How can a small protein grip a mostly helical surface where nonpolar side chains lie among charged and polar ones? It must cover the greasy patches without stranding groups that need water or a partner. That was the problem posed by a bacterial WG repeat-containing protein, the target of this 75-residue minibinder. All structures and binding effects here were predicted by computation, and none was measured.

Target sequence: MKTKTFTSTIEDKEVTLCVRSPSIEDQKEATKVYNQAFTDALKSKAVVRARLDDLLVEQGLWDNSKQKQFDDLQASILENERRLAKGGIPLSEAKDVALEMRKTRDKVRDLISVKTSLDTHTAEGQADNARFNYLVSACTVYDSTKQRYFSSLEDYLNRSTDIVALLAAQNLANMLYGLDNDYEGGLPENKFLKQYKFVDDKLRFLNKEGKLVDSEGRLIDENSRYIDADGNFIDKFGNRVDKDGEYIIESKPFLDDSGNPIILENKDKKEETKKDETVTTSTSETQSETTETK

Starting binder: MEKLSDEELREAIRKIVKESRTISEALNAVTKLLLKNGNHSAFYVFKDVFEYYHFYYHPYSPSFFPFPPKKKKKK

Predicted complex (target, then binder):
């Protein structure tokens, strides 16, 4: 059976915990929890999942225009997959096809996100949540003793925002749903982009020298901060900054009456106020949002 | 550390998923977000991450799967 271990600090001690696969008994009890929560949701007038599309139309959140947009986007992805598979076009054109496919998938995901957001209010969505919470409470154990970490479902719910509870929930969700860590890397457009070194293994853009860039070709570090060719931090205008975004001002020492530099012991940026012409700006997050619109 | 509304949280999750290229990276970032904003159900948040990544969700389907099928298992 699969297990996933993780560590956390409890009362200033590092403790190793484990999320185990649900046993048959866990699954039987989880089904009872599901059925009770589903019934309670229906008593509280929750809609059933099957009515979700009707609800979206009634609320004005979906219509024939959006359905056509969605269908057209999916057709575009399929056609471009065929173009990349067939080949025989210039590499620069194939790159544009792959980038268009990435943008198109993002548009599809954005377009359908309204449907996924409303599922939390369906009877099935509420029952799924109750079952999941039960399984976290039952399947989280100390790695050494295999004793349950949470004494009950109620104990988990009372502590559900603590770091241990969040890590346990994350690990259970990953065990139940997420077996492929590299789903995006397996998509045809991203396989192509990796193969020809347009992106790294994390699907981040590379320039011709193999250095990380943003969507506009500007050099960045691994934290998406702007850098110059030597690796120094800069703002969006090219001005040198430190790791905290503060301007780095290289000043000359003041001169004595004979014109000789006065050398003082300086430990920090205690420069005079009127020597710097640079303008302070913050741009890193703006760059990220610009690429997001594609 | 201001508490996020449901809408602000959804937008933050959407941004995280778009900036992440692996599901593990997205889950870790979302977990850090939830730690700071402890008024949200972990299940719904993690489900949104997986569904945003998974192409198994089909808009023509009238419902979500309760769990995604395992990739390599026989039925």
């Amino acid at each position: 059976m699969k297990t996933k271990t993780f560590t956390s600090t409890i009362e200033d001690k590092e403790v190793t915990l484990c999320v185990r696969s649900p046993s048959i008994e866990d699954q039987k009890e989880a089904t009872k929890v599901y059925n009770q929560a589903f019934t309670d949701a229906l008593k509280s007038k929750a809609v059933v999942r099957a009515r979700l599309d009707d609800l979206l139309v009634e609320q004005g959140l979906w219509d024939n225009s959006k359905q056509k947009q969605f269908d057209d986007l999916q057709a575009s992805i399929l056609e471009n997959e065929r173009r990349l598979a067939k080949g025989g076009i210039p590499l620069s054109e194939a790159k544009d096809v792959a980038l268009e496919m990435r943008k198109t998938r993002d548009k599809v995901r954005d377009l359908i996100s309204v449907k996924t957001s409303l599922d939390t209010h369906t009877a099935e969505g509420q029952a799924d949540n109750a079952r999941f919470n039960y399984l976290v409470s039952a399947c989280t154990v100390y790695d050494s003793t295999k004793q349950r970490y949470f004494s009950s479902l109620e104990d988990y719910l009372n502590r559900s925002t603590d770091i241990v509870a969040l890590l346990a929930a994350q690990n259970l969700a990953n065990m139940l749903y997420g077996l492929d860590n590299d789903y995006e890397g397996g998509l045809p457009e991203n396989k192509f982009l990796k193969q020809y070194k347009f992106v790294d293994d994390k699907l981040r853009f590379l320039n011709k020298e193999g250095k990380l860039v943003d969507s506009e070709g500007r050099l960045i570090d691994e934290n998406s901060r702007y850098i110059d060719a030597d690796g120094n931090f800069i703002d969006k205008f090219g001005n040198r900054v430190d790791k905290d975004g503060e301007y780095i001002i290289e000043s000359k020492p003041f001169l004595d009456d004979s014109g000789n530099p006065i050398i003082l012991e300086n430990k920090d940026k205690k420069e005079e106020t009127k020597k710097d012409e640079t303008v302070t700006t913050s741009t890193s997050e703006t760059q990220s949002e610009t690429t997001e619109t594609k | 550390m201001e508490k996020l509304s449901d809408e602000e949280l959804r937008e933050a999750i959407r941004k995280i998923v778009k900036e992440s290229r692996t599901i593990s990276e997205a889950l870790n970032a979302v977990t850090k977000l939830l730690l700071k904003n402890g008024n949200h159900s972990a299940f719904y948040v993690f489900k949104d991450v997986f569904e945003y990544y998974h192409f198994y969700y089909h808009p023509y389907s009238p419902s979500f799967f309760p769990f995604p099928p395992k990739k390599k298992k026989k039925k």

Substitutions always refer to the binder, and each variant was built on and compared with the running best, initially the starting design.

The first variant combined L27→I and F46→H. L27 had rested against target Q170 and N174, and F46 against A169, Q170 and A173. Computed binding went down sharply, and no reliable pose emerged. Polar histidine may have suited the alanine patch poorly, though isoleucine's different branching could also have mattered.

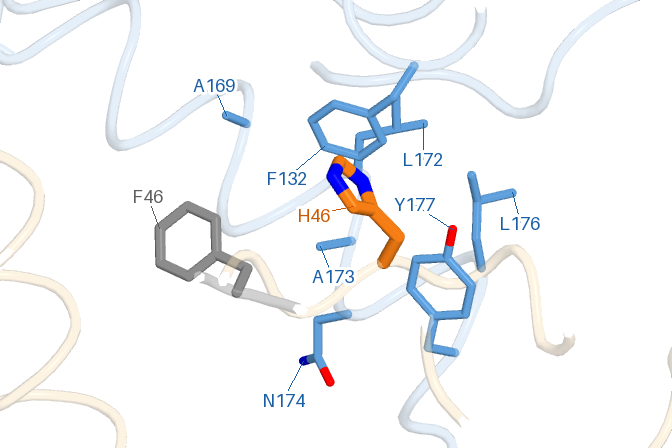
F46→H overlaid on the earlier pose near target A169 and A173, with the old side chain gray, the new one orange and target residues blue. In every panel, a dashed line is a polar contact in that particular model; the text follows the consensus of the predictions, so the two can differ.

L34→Q and F50→V altered a leucine touching target L166 and a ring lying across A173, N174, Y177 and G178. The predicted effect was strongly negative, leaving the binder's placement uncertain. Both substitutions removed nonpolar surface, a plausible shared cause.

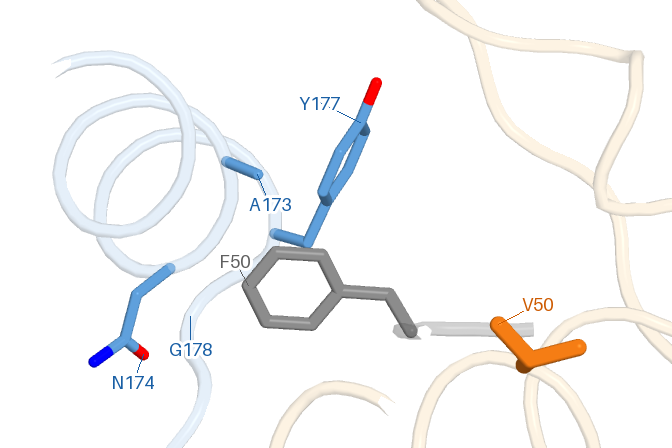
F50→V beside target A173, N174, Y177 and G178.

Next came E19→I and E51→W. E19 had no lasting target contact, while E51 grazed target T116. The variant underperformed in silico. W51 packed against T116, I19 made no stable contact, and the pose shifted, bringing binder H58 against target L179. The bulky indole may have displaced the binder.

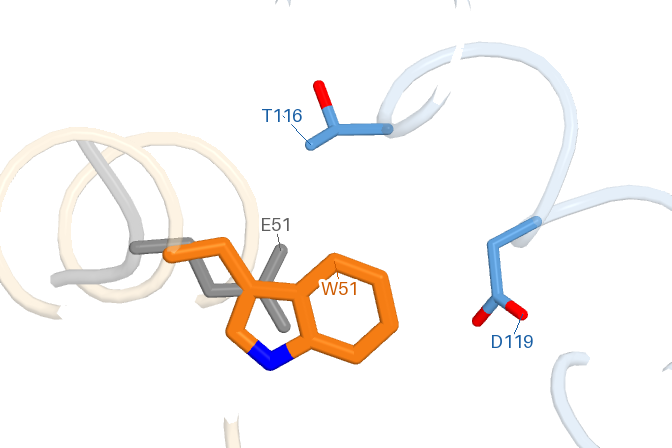
E51→W beside target T116 and D119.

L27→E was paired with F43→Y. L27 had contacted target Q170 and N174, and F43 had lain against D128, N129 and F132. Computed binding fell steeply, with no trustworthy pose. Burying a new carboxylate or hydroxyl without a partner could have been responsible.

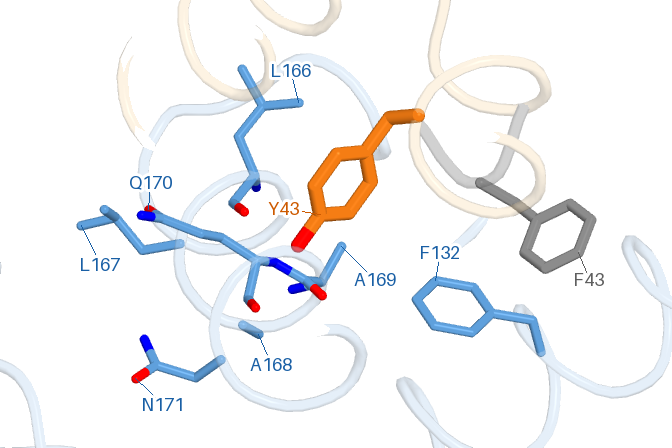
F43→Y overlaid on the earlier pose near target F132, L166 and A169.

K47→Y and Y53→M replaced a lysine salt-bridged to target D119 and a tyrosine resting on E184. This variant underperformed badly in silico and could not be placed with confidence. Tyrosine cannot supply lysine's positive charge, so the lost ion pair was one likely contributor.

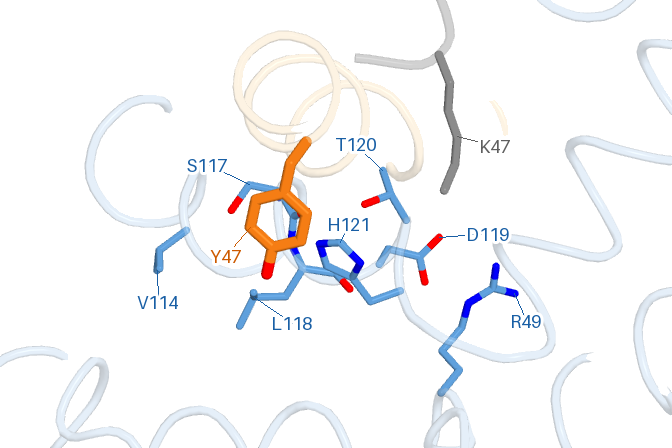
K47→Y overlaid on the earlier pose near target D119 and T120.

In the variant carrying R10→W and N28→M, the original arginine had touched target S117 and the asparagine had hydrogen-bonded to Q170. The predicted effect was negative. W10 found no steady partner and M28 only brushed Q170. The pose moved, with binder F43 reaching target Y177 and binder L27 leaving N174. These polar spots probably offered little to hydrophobic replacements.

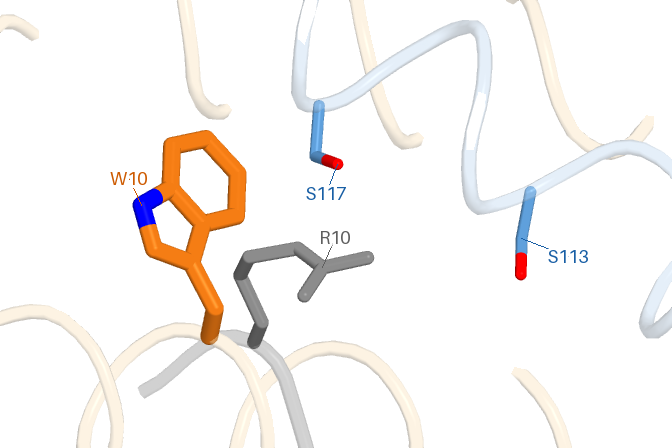
R10→W with target S113 and S117.

K15→Y changed a residue with no persistent contact, alongside F43→T at the ring touching target D128, N129 and F132. Computed binding dropped a long way, and no dependable pose remained. Threonine was probably too small to fill the ring's space.

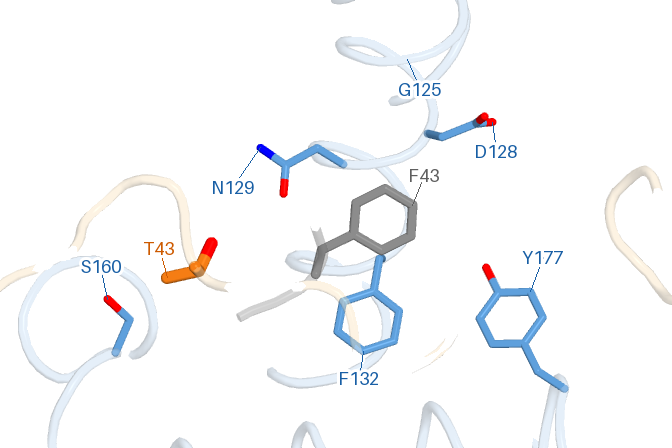
F43→T overlaid on the earlier pose near target D128, N129 and F132.

F43→I replaced the same ring, together with D48→S at an aspartate that skimmed target T116. The predicted effect was heavily negative, with the pose unresolved. Tyrosine, threonine and isoleucine had all fared poorly at position 43, suggesting a need for a flat, wholly nonpolar ring, although none was tested alone.

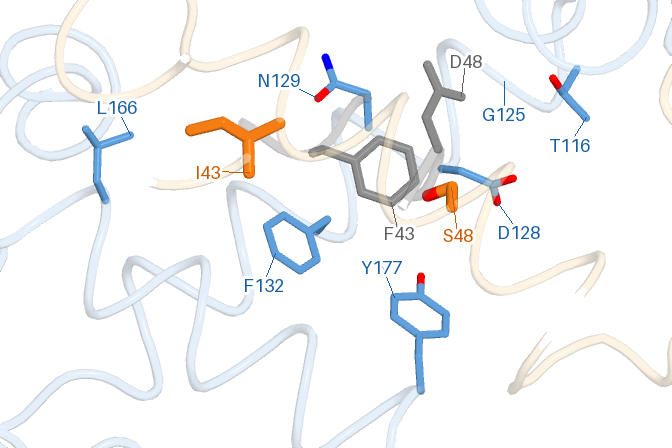
F43→I and D48→S overlaid on the earlier pose near target T116, N129 and F132.

R14→Y and A42→I changed two marginal contacts, R14 with target D110 and A42 with L166 and A169. The pair underperformed by a wide margin in silico, yielding no convincing pose. Isoleucine may have crowded a gap sized for a methyl group.

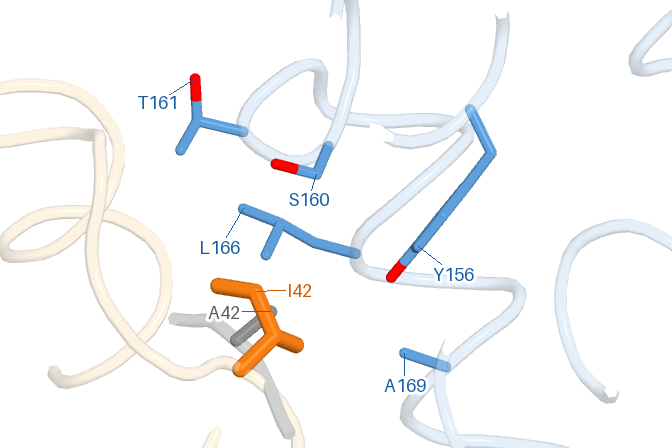
A42→I near target T161, L166 and A169.

I23→Q and F55→Y involved two residues without steady target contacts. Computed binding went up, and this variant became the running best, carrying both substitutions forward. Q23 hydrogen-bonded to the backbone of target L179, and Y55 packed against I112. Binder Y52 also reached target S113, and binder P66 met R49. The new contacts plausibly extended the interface, though their separate contributions were unknown.

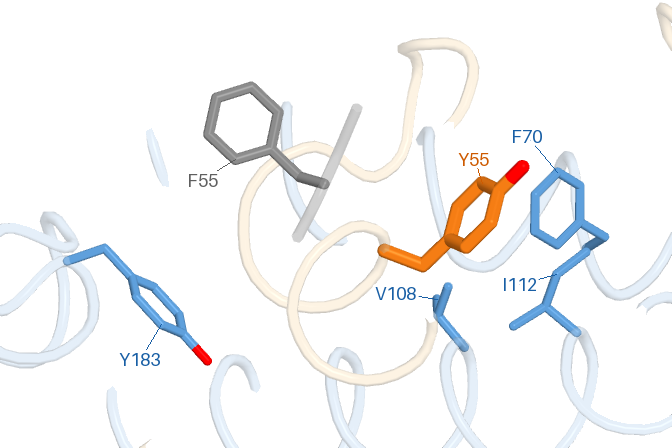
F55→Y among target F70, V108, I112 and Y183.

G38→L and F50→Y were then applied to a loop glycine just reaching target T161 and the ring covering A173, Y177 and G178. The predicted effect was severely negative, and no credible pose was found. Leucine may have strained the loop, or the added hydroxyl may have lacked room.

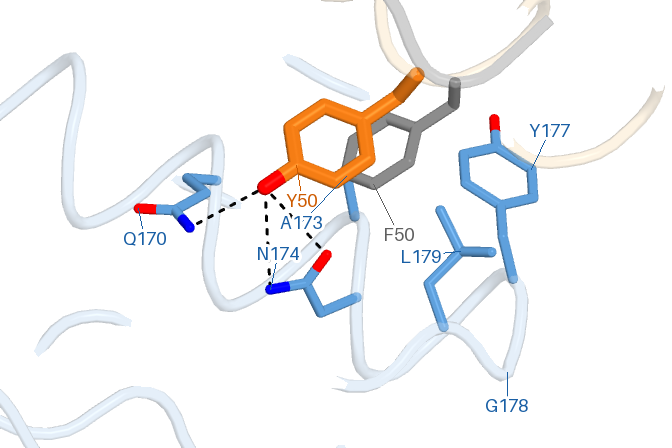
F50→Y near target A173, Y177 and G178.

R14→L came with K75→Q. R14 had lightly touched target D110 and S113, whereas the terminal K75 had no regular partner. The variant outperformed the running best in silico and replaced it, with both substitutions kept. L14 settled against S113, and binder R10 hydrogen-bonded to that serine. Q75 remained free, while binder Y60, F64 and P66 lost packing against target Q74, Y177 and R49, respectively. Compact leucine may have fitted better than arginine or the earlier tyrosine, but its effect was not isolated.

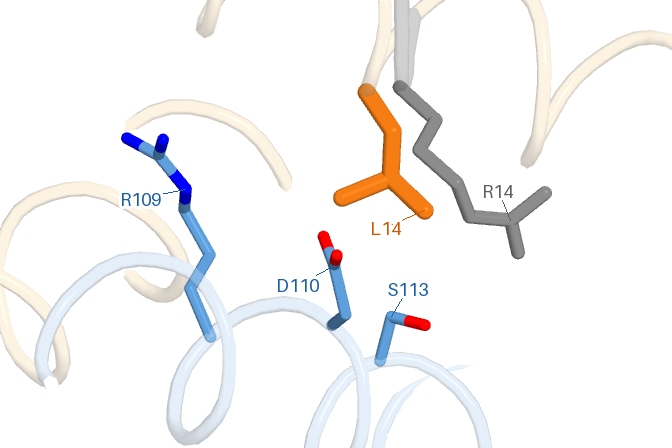
R14→L beside target R109, D110 and S113.

F46→Y and K71→S changed the ring on target A169, Q170 and A173 and a tail lysine with no stable contact. Computed binding went far down, without a well-defined pose. Since K71 lay outside the contacts, the extra hydroxyl was the likelier cause.

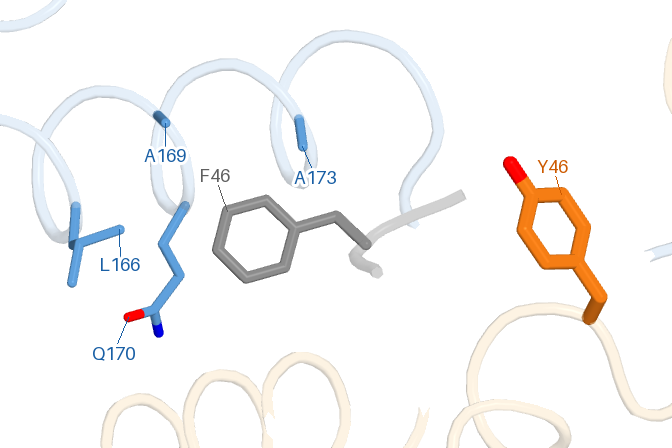
F46→Y overlaid on the earlier pose near target L166, A169, Q170 and A173.

F46→Y, at that same patch, was also combined with Y56→R. Y56 had packed against target R105, D106, R109 and E184, its backbone hydrogen-bonding to R105. The predicted effect was again strongly negative. Y46 kept its packing and hydrogen-bonded to the L166 backbone, while R56 retained the R105 contacts and formed salt bridges with D106 and E184. Binder Y52 and Y57 gained hydrogen bonds, but packing was lost, including binder P59 against target V108. The new polar bonds may not have repaid the cost of shedding water.

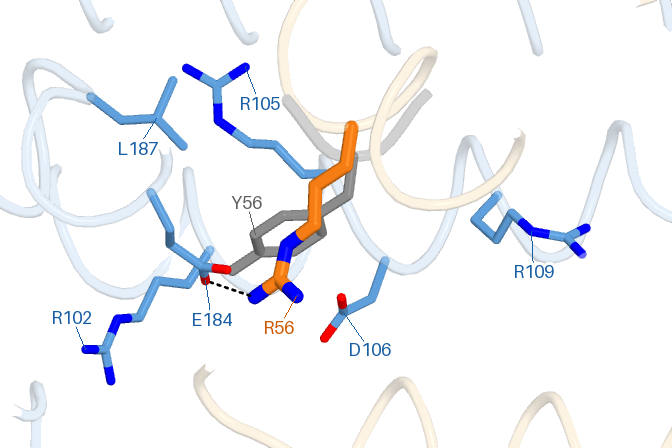
Y56→R among target R105, D106, R109 and E184.

F50→I and F65→W altered two rings touching target Y177, with F50 also covering A173 and G178. The variant underperformed in silico. Both replacements kept those partners, binder Q23 and Y56 gained contacts, and binder P59 left target V108. These contacts did not clearly explain the decline.

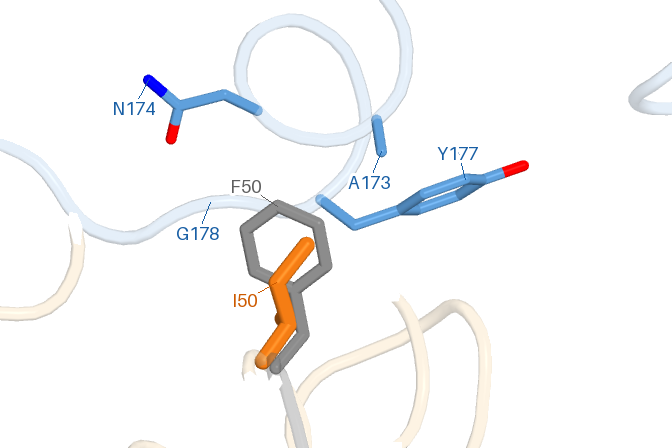
F50→I beside target A173, N174, Y177 and G178.

The best design overall carried R14→L, I23→Q, F55→Y and K75→Q. It far outperformed the start in silico, with a confidently predicted interface.

Final binder: MEKLSDEELREAILKIVKESRTQSEALNAVTKLLLKNGNHSAFYVFKDVFEYYHYYYHPYSPSFFPFPPKKKKKQ

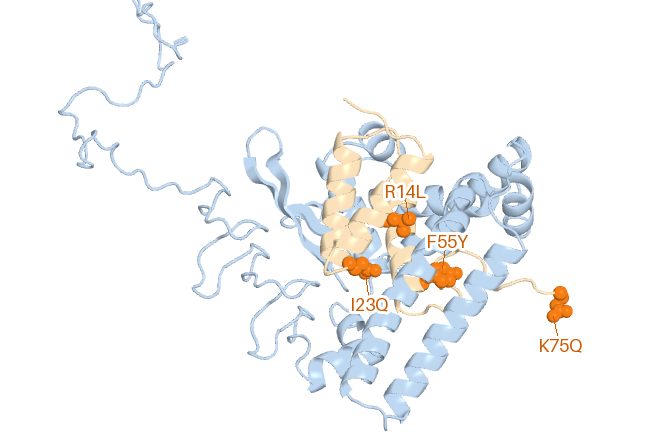
The final complex, with the target pale blue, the binder pale orange and the changed side chains as orange spheres.

For this target, the predictions favor phenylalanine at binder positions 43, 46 and 50, covering target F132, A169, A173 and Y177, with binder L27 against Q170 and binder L34 against L166. They favor keeping the polar links from binder K47 to target D119 and binder N28 to target Q170. Around these, they support leucine at 14 against target S113, glutamine at 23 for the L179 backbone, tyrosine at 55 against I112, and tyrosine at 56 against R105 and R109. They disfavor shrinking the central rings or making them more polar, and adding bulk at 38, 42 or 51. Because substitutions came in pairs, each single-position preference remains an inference.